# Antibody variants against bacterial phosphoribosylaminoimidazole synthetase

Target, bacterial phosphoribosylaminoimidazole synthetase: MGNSDETKYSLKVDESYIVYGQHLYRGVLSYLILGNDENLPSWYPAELFEVTDSLLPLEWYYQFYGYENSISAVWGYKELVTIESHHDDLLEREDKAIRIFLKRKKEIDEFSE

Starting Fv, numbered sequentially along each chain: VH: QVQLQESGPGLVKPSETLSLTCTVSGFSHSNYHLHWVRQAPGKGLEWLGVILPAGNTDYNTPFTSRLTISVDTSKNQFSLKLSSVTAADTAVYYCARSDLLALAHWGQGTLVTVSS VL: EIVLTQSPDFQSVTPKEKVTITCRASQSVDTFLHWYQQKPDQSPKLLIKHAWELESGIPSRFSGSGSGTDFTLTINSLEAEDAATYYCQQDFTKIHTFGQGTKLEIK

The predicted pose of the binder on its target:
């Protein structure tokens, strides 16, 4: 599991969060969520949440990599799925990656209202 | 707890180099976009530049030949050097951190006066 | 360079009034526009990010709107502590810029 310390979570119990992507990592479904500190989006185990809106945003992409890979599937905005380095570039705070995320975040936020 | 604190000499002579340090705590300085912004007395905010995690910098156009922003990899600090100063460079200087581009965290500012 | 022009430069206002400050960009900045509050002898404080998103800890009487070139900051029931100077800022391009500021004073 990628998260083992409560001080790393910036989420509040019983708050709603918008999901910007999902992936299967070593058999665990996780959601890409921007926490309350609004620093960087992070992956959180889906089991921490109750789904309140089952509709996926329009223009989400999907890729299956196979169960032998540590990341076996990913869903989300175009660049999250189609640009191999995007998530790593975002974690490194590359300017282009941040701007891509913010553009897609705005589109997803508007879709979710 | 994210904190930024500016330090440096309050008085600099014309034609010399203004040198400031921002000491940071509560985060790894090399992992964030770190900015300098200044404000001349009674005037508005002026963005000076930014240093990115990879060490790339972007400087506001009037300052491209005089400004250097750098990170001290052995300390929790980043710095500003502004060469060939004049009275027009008298201002309160702020360091700041952006998270997703917006400047969410600011230092308290330090006044630098350029005078003979 | 993108120039941000705020209106008005100065406004004297009464508590509980609705106050509107505008920011016009010389070219489109999409939603990469942010609003800051600065009280005398204090550092600027982020209020609104990305045109409309309220920063954590900021009272809900503040709101932002706009995209492209025309942006608005609204204070929906002014309080005495809202007397300050307000700045818009864009980071759409590599070279960031601030508006000239709007000073609000309480009558």
């Amino acid at each position: 599991m990628g998260n083992s310390d409560e001080t790393k979570y910036s989420l509040k119990v019983d708050e709603s969060y918008i999901v910007y992507g999902q992936h299967l990592y070593r058999g665990v479904l996780s959601y890409l969520i921007l926490g309350n500190d609004e620093n960087l989006p992070s992956w959180y185990p889906a089991e921490l949440f109750e789904v309140t809106d089952s509709l996926l945003p329009l223009e989400w992409y999907y890729q299956f990599y196979g169960y032998e890979n540590s990341i076996s599937a990913v869903w989300g905005y175009k660049e999250l799925v189609t640009i191999e380095s995007h998530h790593d570039d975002l974690l490194e705070r590359e300017d282009k990656a941040i701007r891509i995320f913010l553009k897609r975040k705005k589109e997803i936020d508007e879709f979710s209202e | 707890q994210v904190q930024l604190q500016e330090s440096g000499p309050g008085l600099v002579k014309p034609s010399e180099t203004l040198s400031l340090t921002c000491t940071v705590s509560g985060f790894s300085h090399s992992n964030y976009h770190l900015h300098w912004v200044r404000q001349a007395p009674g005037k508005g905010l002026e963005w000076l530049g930014v240093i990115l995690p990879a060490g790339n910098t972007d400087y506001n156009t009037p300052f491209t030949s005089r400004l250097t922003i750098s990170v001290d990899t052995s300390k929790n600090q980043f710095s500003l050097k502004l060469s060939s100063v004049t009275a027009a460079d008298t201002a309160v200087y702020y360091c700041a951190r952006s998270d997703l581009l917006a400047l969410a965290h600011w230092g308290q500012g330090t006044l630098v006066t350029v005078s003979s | 360079e993108i120039v941000l022009t705020q209106s008005p430069d100065f406004q004297s206002v009464t508590p509980k009034e609705k106050v509107t400050i505008t920011c016009r960009a010389s070219q489109s900045v999409d939603t990469f526009l942010h609003w800051y509050q600065q009280k005398p002898d204090q550092s600027p404080k982020l209020l609104i990010k990305h045109a409309w998103e309220l920063e954590s800890g900021i009272p809900s009487r503040f709101s932002g709107s706009g995209s492209g070139t025309d942006f608005t900051l609204t204070i929906n029931s002014l309080e005495a502590e809202d007397a300050a100077t307000y700045y818009c800022q864009q980071d759409f391009t590599k070279i960031h810029t601030f508006g000239q500021g709007t000073k609000l004073e309480i009558k």

All structures and binding changes here were predicted by computation, not measured.

## Heavy Pro53→Ile, heavy Asp99→Leu and light Thr93→Gly

This mutant was predicted to be harmful. Heavy Ile53 packed against target Arg93, which proline had only grazed, and heavy Leu99 reached beyond target Asn39 to Glu38, Leu40 and Arg93. However, the antibody shifted, heavy Tyr32 lost its hold on target Arg93, and light Gly93 lacked steady contact. The gains may have displaced better contacts, and the starting design remained the parent.

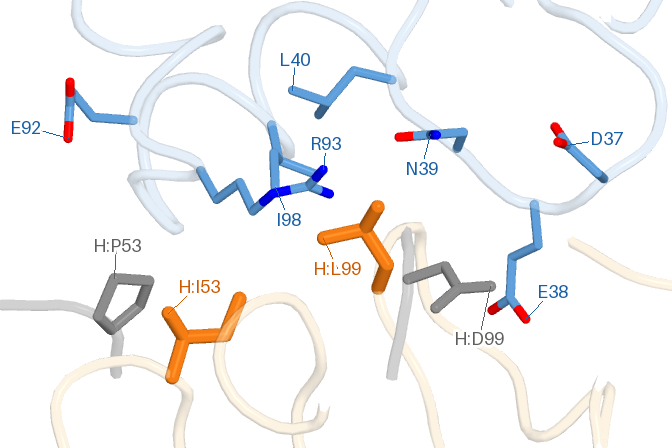
Heavy Asp99→Leu and Pro53→Ile near target Asn39 and Arg93, with old side chains gray, new ones orange and target residues blue. Only one of the repeated predictions is pictured each time, with dashes for its possible hydrogen bonds; only those that persist from model to model count as bonds in the text.

## Light Thr31→Ser and His96→Tyr

Predicted to be helpful, this pair was carried forward. In CDR-L1, serine kept threonine's packing against target Lys106 and added a hydrogen bond to it. Light Tyr96, like histidine, only brushed target Arg99, while heavy Tyr32 stopped packing against target Asn39. The new bond is a plausible explanation, but neither change was tested alone.

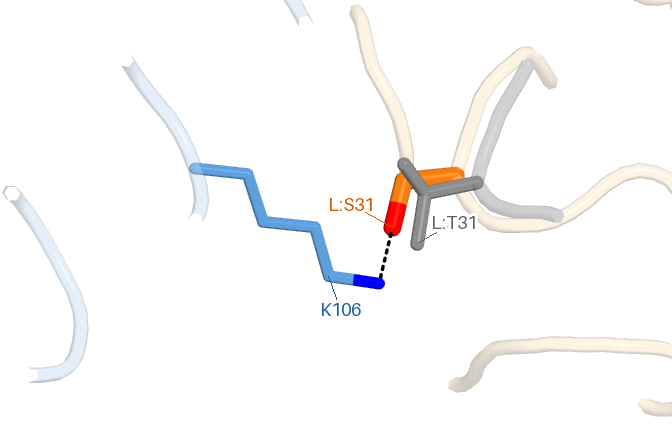
Light Thr31→Ser beside target Lys106.

## Heavy Tyr32→Trp and light Glu53→Lys

These changes were predicted to be harmful and were dropped. Heavy Trp32 lost tyrosine's hydrogen bond and packing with target Arg93. Light Glu53 had formed a salt bridge with target Lys105, whereas the oppositely charged lysine paired with target Asp89 and Glu94 in a different pose.

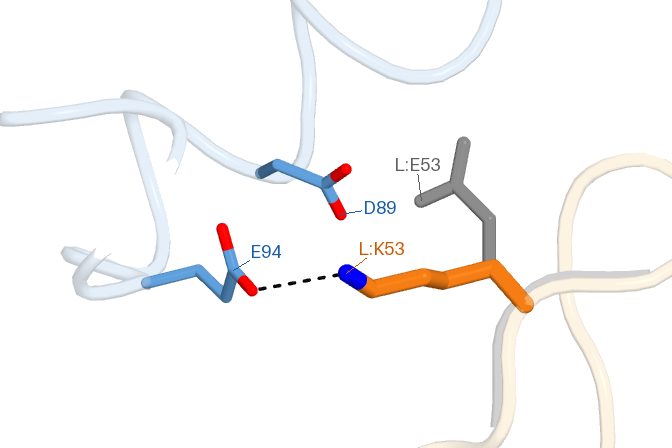
Light Glu53→Lys near target Asp89 and Glu94, with the parent overlaid on the mutant's pose.

## Heavy Pro53→Tyr, Arg97→Asn and Leu101→Tyr

Together these were predicted to be very harmful, and the mutant could not be placed reliably. Heavy Pro53 and Arg97 had made only glancing contacts, but heavy Leu101 in CDR-H3 had nestled against Ile98, Arg99 and Leu102 on a target helix. Tyrosine may have been too bulky there.

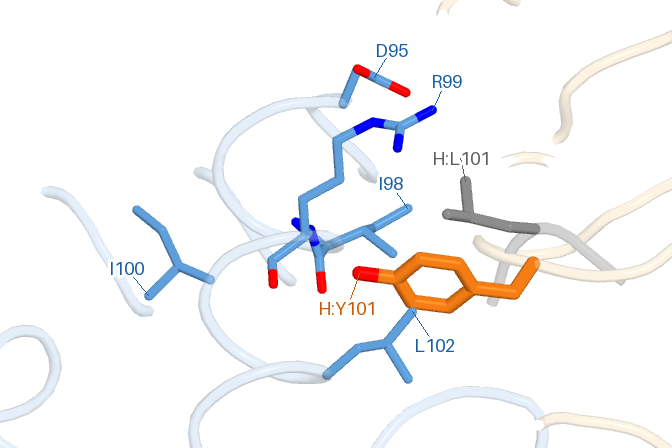
Heavy Leu101→Tyr overlaid on the parent's pose, near target Ile98, Arg99 and Leu102.

## Heavy Asn31→Trp, heavy Tyr32→Gln and light Asp91→Thr

The prediction for this mutant was strongly harmful, with no dependable pose. Heavy Asn31 and light Asp91 had made backbone hydrogen bonds to target Arg93 and Arg99 respectively, which other residues could in principle preserve. Glutamine, though, lacked the ring that heavy Tyr32 had offered target Arg93, a possible source of the loss.

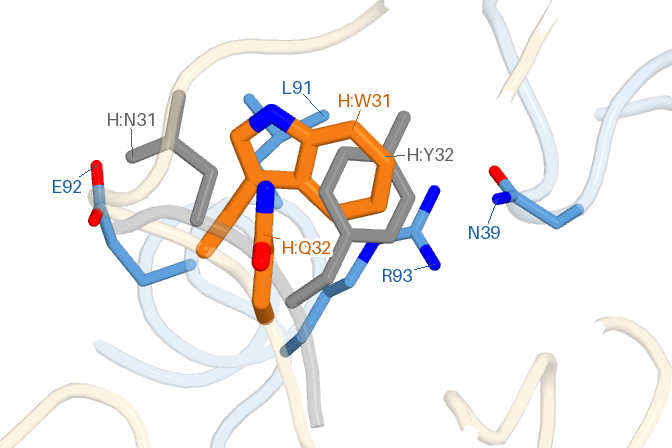
Heavy Asn31→Trp and Tyr32→Gln near target Asn39 and Arg93.

## Heavy Pro53→Ile

On its own, this CDR-H2 change was predicted to be very harmful, leaving no reliable pose. Proline's faint contacts with target Glu92 and Arg93 did not explain so large an effect, so its rigid ring may have helped shape the loop. The first mutant had suffered less with the same change, though in a different sequence context.

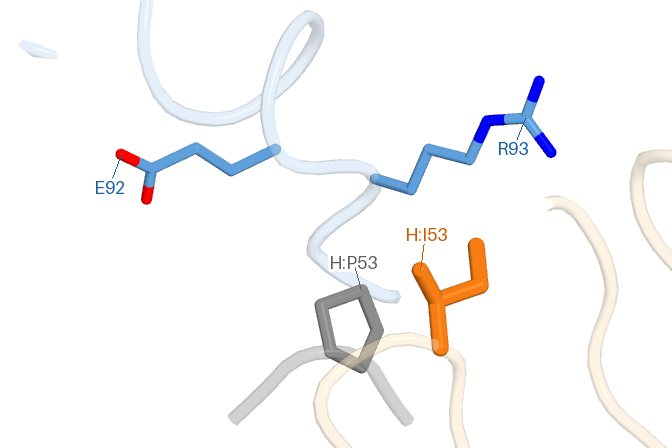
Heavy Pro53→Ile beside target Glu92 and Arg93.

## Heavy Asn31→Trp and light Thr93→Asp

This pair was predicted to be severely harmful. Yet heavy Trp31 kept the backbone hydrogen bond to target Arg93, and light Asp93 skimmed target Arg99 just as threonine had. The contacts left the result unexplained.

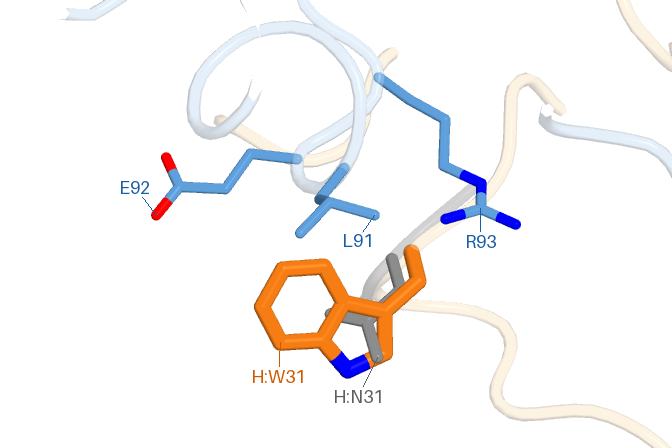
Heavy Asn31→Trp near target Leu91, Glu92 and Arg93.

## Heavy Asp58→Tyr and Ala104→Gly

A very harmful effect was predicted, and the antibody's placement became uncertain. Neither original residue had touched the target consistently, so the damage was probably indirect. Glycine, for example, might have loosened CDR-H3.

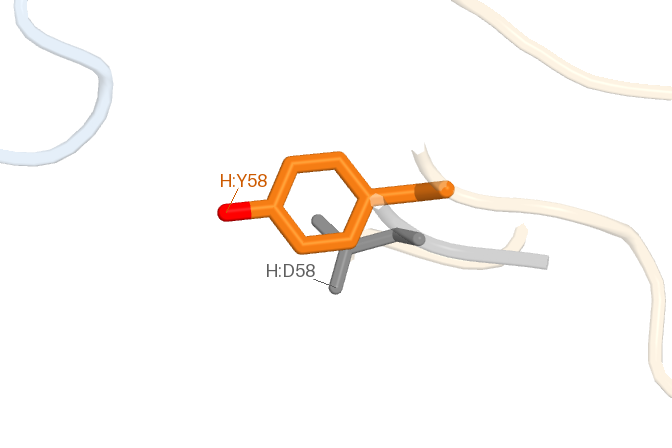
Heavy Asp58→Tyr, with no target residue near enough to draw.

## Heavy His33→Tyr, light Glu53→Leu and light Lys94→His

This combination was predicted to be highly harmful and gave no trustworthy pose. Heavy His33 had hydrogen-bonded to the backbone of target Arg93 and rested against target Asp95, a fit the larger tyrosine might not reproduce. Light Leu53 had no charge to pair with target Lys105, while light Lys94 had made no lasting contact.

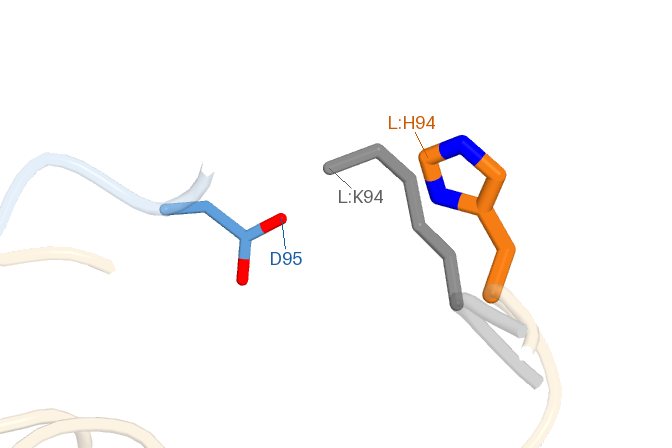
Light Lys94→His overlaid on the parent's pose, near target Asp95.

## Light Trp52→Asn

This single change was predicted to be helpful, and the mutant became the parent. In CDR-L2, tryptophan had only grazed target Asp109, whereas asparagine hydrogen-bonded to target Lys106. Light Ser31 gave up its own bond to that lysine, so the benefit may have come from a small polar side chain suiting this charged patch better than a large ring.

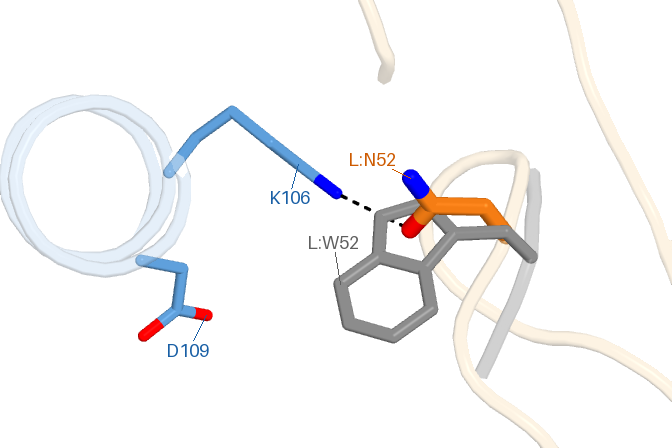
Light Trp52→Asn near target Lys106 and Asp109.

## Heavy Arg97→Leu, heavy Leu100→Ile and light Glu53→Arg

Predicted to be very harmful, these changes were set aside. Heavy Leu100 had occupied a largely hydrophobic patch formed by target Leu34, Asn39, Phe101 and Leu102. In the mutant's different pose, isoleucine met target His23 and Trp43 instead, and heavy Leu97 lost arginine's slight contact with target Asn39. Light Arg53 exchanged glutamate's bridge to target Lys105 for bonds to target Ser85 and Asp89, echoing the earlier charge reversal.

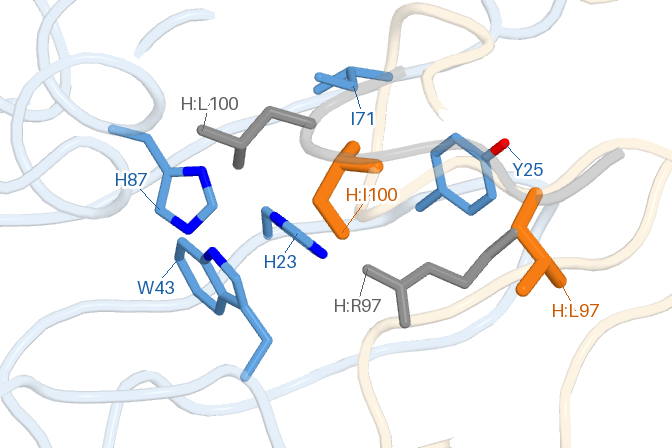
Heavy Leu100→Ile and Arg97→Leu near target His23 and Trp43, with the parent overlaid on the mutant's pose.

## Heavy Tyr32→His and His33→Tyr

Swapping these CDR-H1 neighbours was predicted to be strongly harmful. In the parent, heavy Tyr32 had packed against and hydrogen-bonded to target Asn39 and Arg93, while heavy His33 had engaged target Arg93 and Asp95. Neither replacement held a steady contact, the pose shifted, and light Ser56 lost a hydrogen bond to target Asp37. The two polar rings appeared not to be interchangeable.

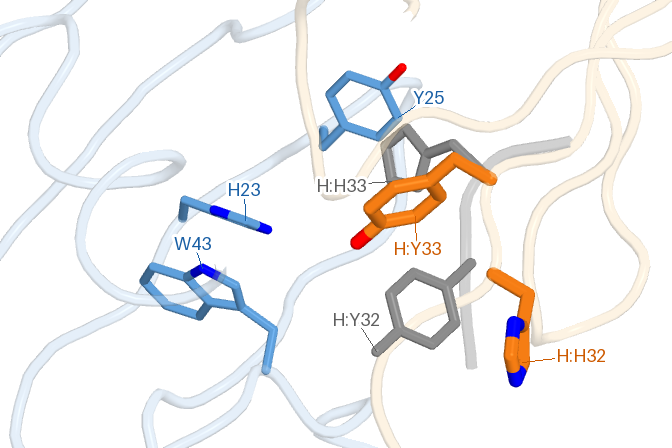
Heavy Tyr32→His and His33→Tyr near target His23, Tyr25 and Trp43, with the parent overlaid on the mutant's pose.

## Heavy His33→Met and light Asp91→Trp

This mutant was predicted to be very harmful, and no convincing pose emerged. Methionine lacked the polar ring with which heavy His33 had bonded to the backbone of target Arg93. Light Trp91 may also have crowded CDR-L3 where it met target Arg99.

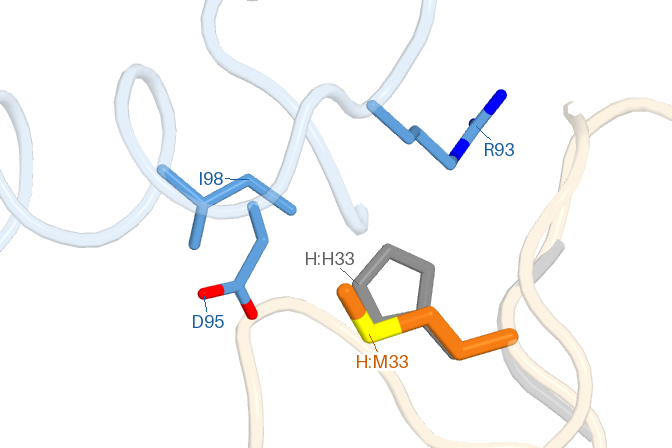
Heavy His33→Met overlaid on the parent's pose, near target Arg93, Asp95 and Ile98.

## Heavy Asp99→Gly, light Ser31→Glu and light Phe92→Leu

The predicted effect was severely harmful, with the binding pose unresolved. Heavy Asp99 had leaned on target Asn39, light Ser31 had packed against target Lys106, and the backbone of light Phe92 had bonded to target Arg99. Glycine removed a contacting side chain and may have made CDR-H3 too flexible, though its share of the loss was not isolated.

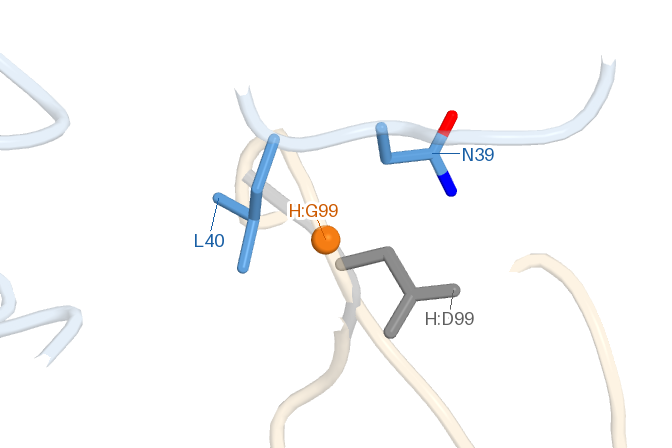
Heavy Asp99→Gly beside target Asn39 and Leu40.

## Heavy Asn31→Arg, heavy Leu103→Phe and light Asp91→Ser

These changes were predicted to be helpful and were kept. Heavy Arg31 retained the backbone hydrogen bond to target Arg93 and added a bond to the backbone of target Leu91, despite the like charge of the two arginines. Light Ser91 preserved the backbone bond to target Arg99, and heavy position 103 had no steady contact before or after. Arginine's reach may have contributed, but the credit belonged to the set.

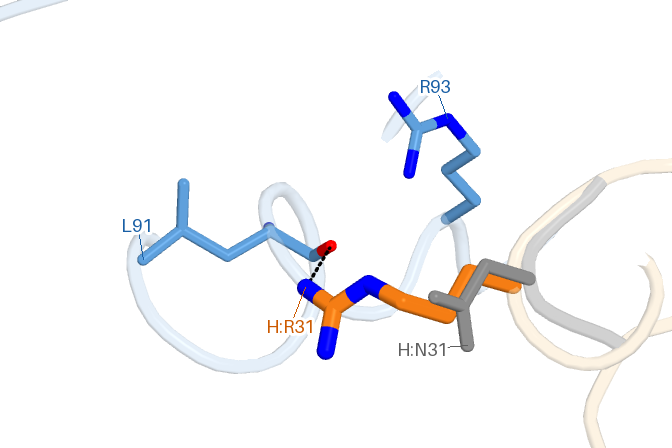
Heavy Asn31→Arg near target Leu91 and Arg93.

## What the target wanted from a binder

The best design overall: VH: QVQLQESGPGLVKPSETLSLTCTVSGFSHSRYHLHWVRQAPGKGLEWLGVILPAGNTDYNTPFTSRLTISVDTSKNQFSLKLSSVTAADTAVYYCARSDLLAFAHWGQGTLVTVSS VL: EIVLTQSPDFQSVTPKEKVTITCRASQSVDSFLHWYQQKPDQSPKLLIKHANELESGIPSRFSGSGSGTDFTLTINSLEAEDAATYYCQQSFTKIYTFGQGTKLEIK

It carried heavy Asn31→Arg and Leu103→Phe with light Thr31→Ser, Trp52→Asn, Asp91→Ser and His96→Tyr, and was predicted to bind far better than the start. Its confidently modelled interface included a salt bridge from light Asp30 to target Lys103, although light Asn52 no longer showed its hydrogen bond.

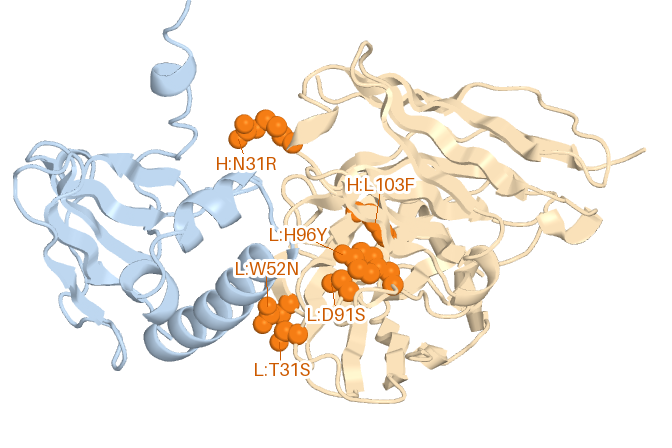
The final complex, with the target pale blue, the antibody pale orange and the changed side chains as orange spheres.

The predictions favored a hydrophobic centre, with heavy Leu100 and Leu101 against target Leu34, Ile98, Phe101 and Leu102, and the rings of light Phe32 and His50 also covering target Leu102. Around it they favored polar contacts: heavy Tyr32 and His33 at target Arg93, heavy Asp99 at target Asn39, an acid at light 53 for target Lys105, and backbone bonds from light 91 and 92 to target Arg99. Small polar residues suited light 31 and 52 near target Lys106, and arginine was accommodated at heavy 31.

They disfavored isoleucine in place of heavy Pro53. Mutants that replaced heavy Tyr32, His33, Asp99, Leu100 or Leu101, removed the acid at light 53, or put tryptophan at heavy 31 or light 91 also fared worse, though those changes always came in combinations, so each individual warning is less certain.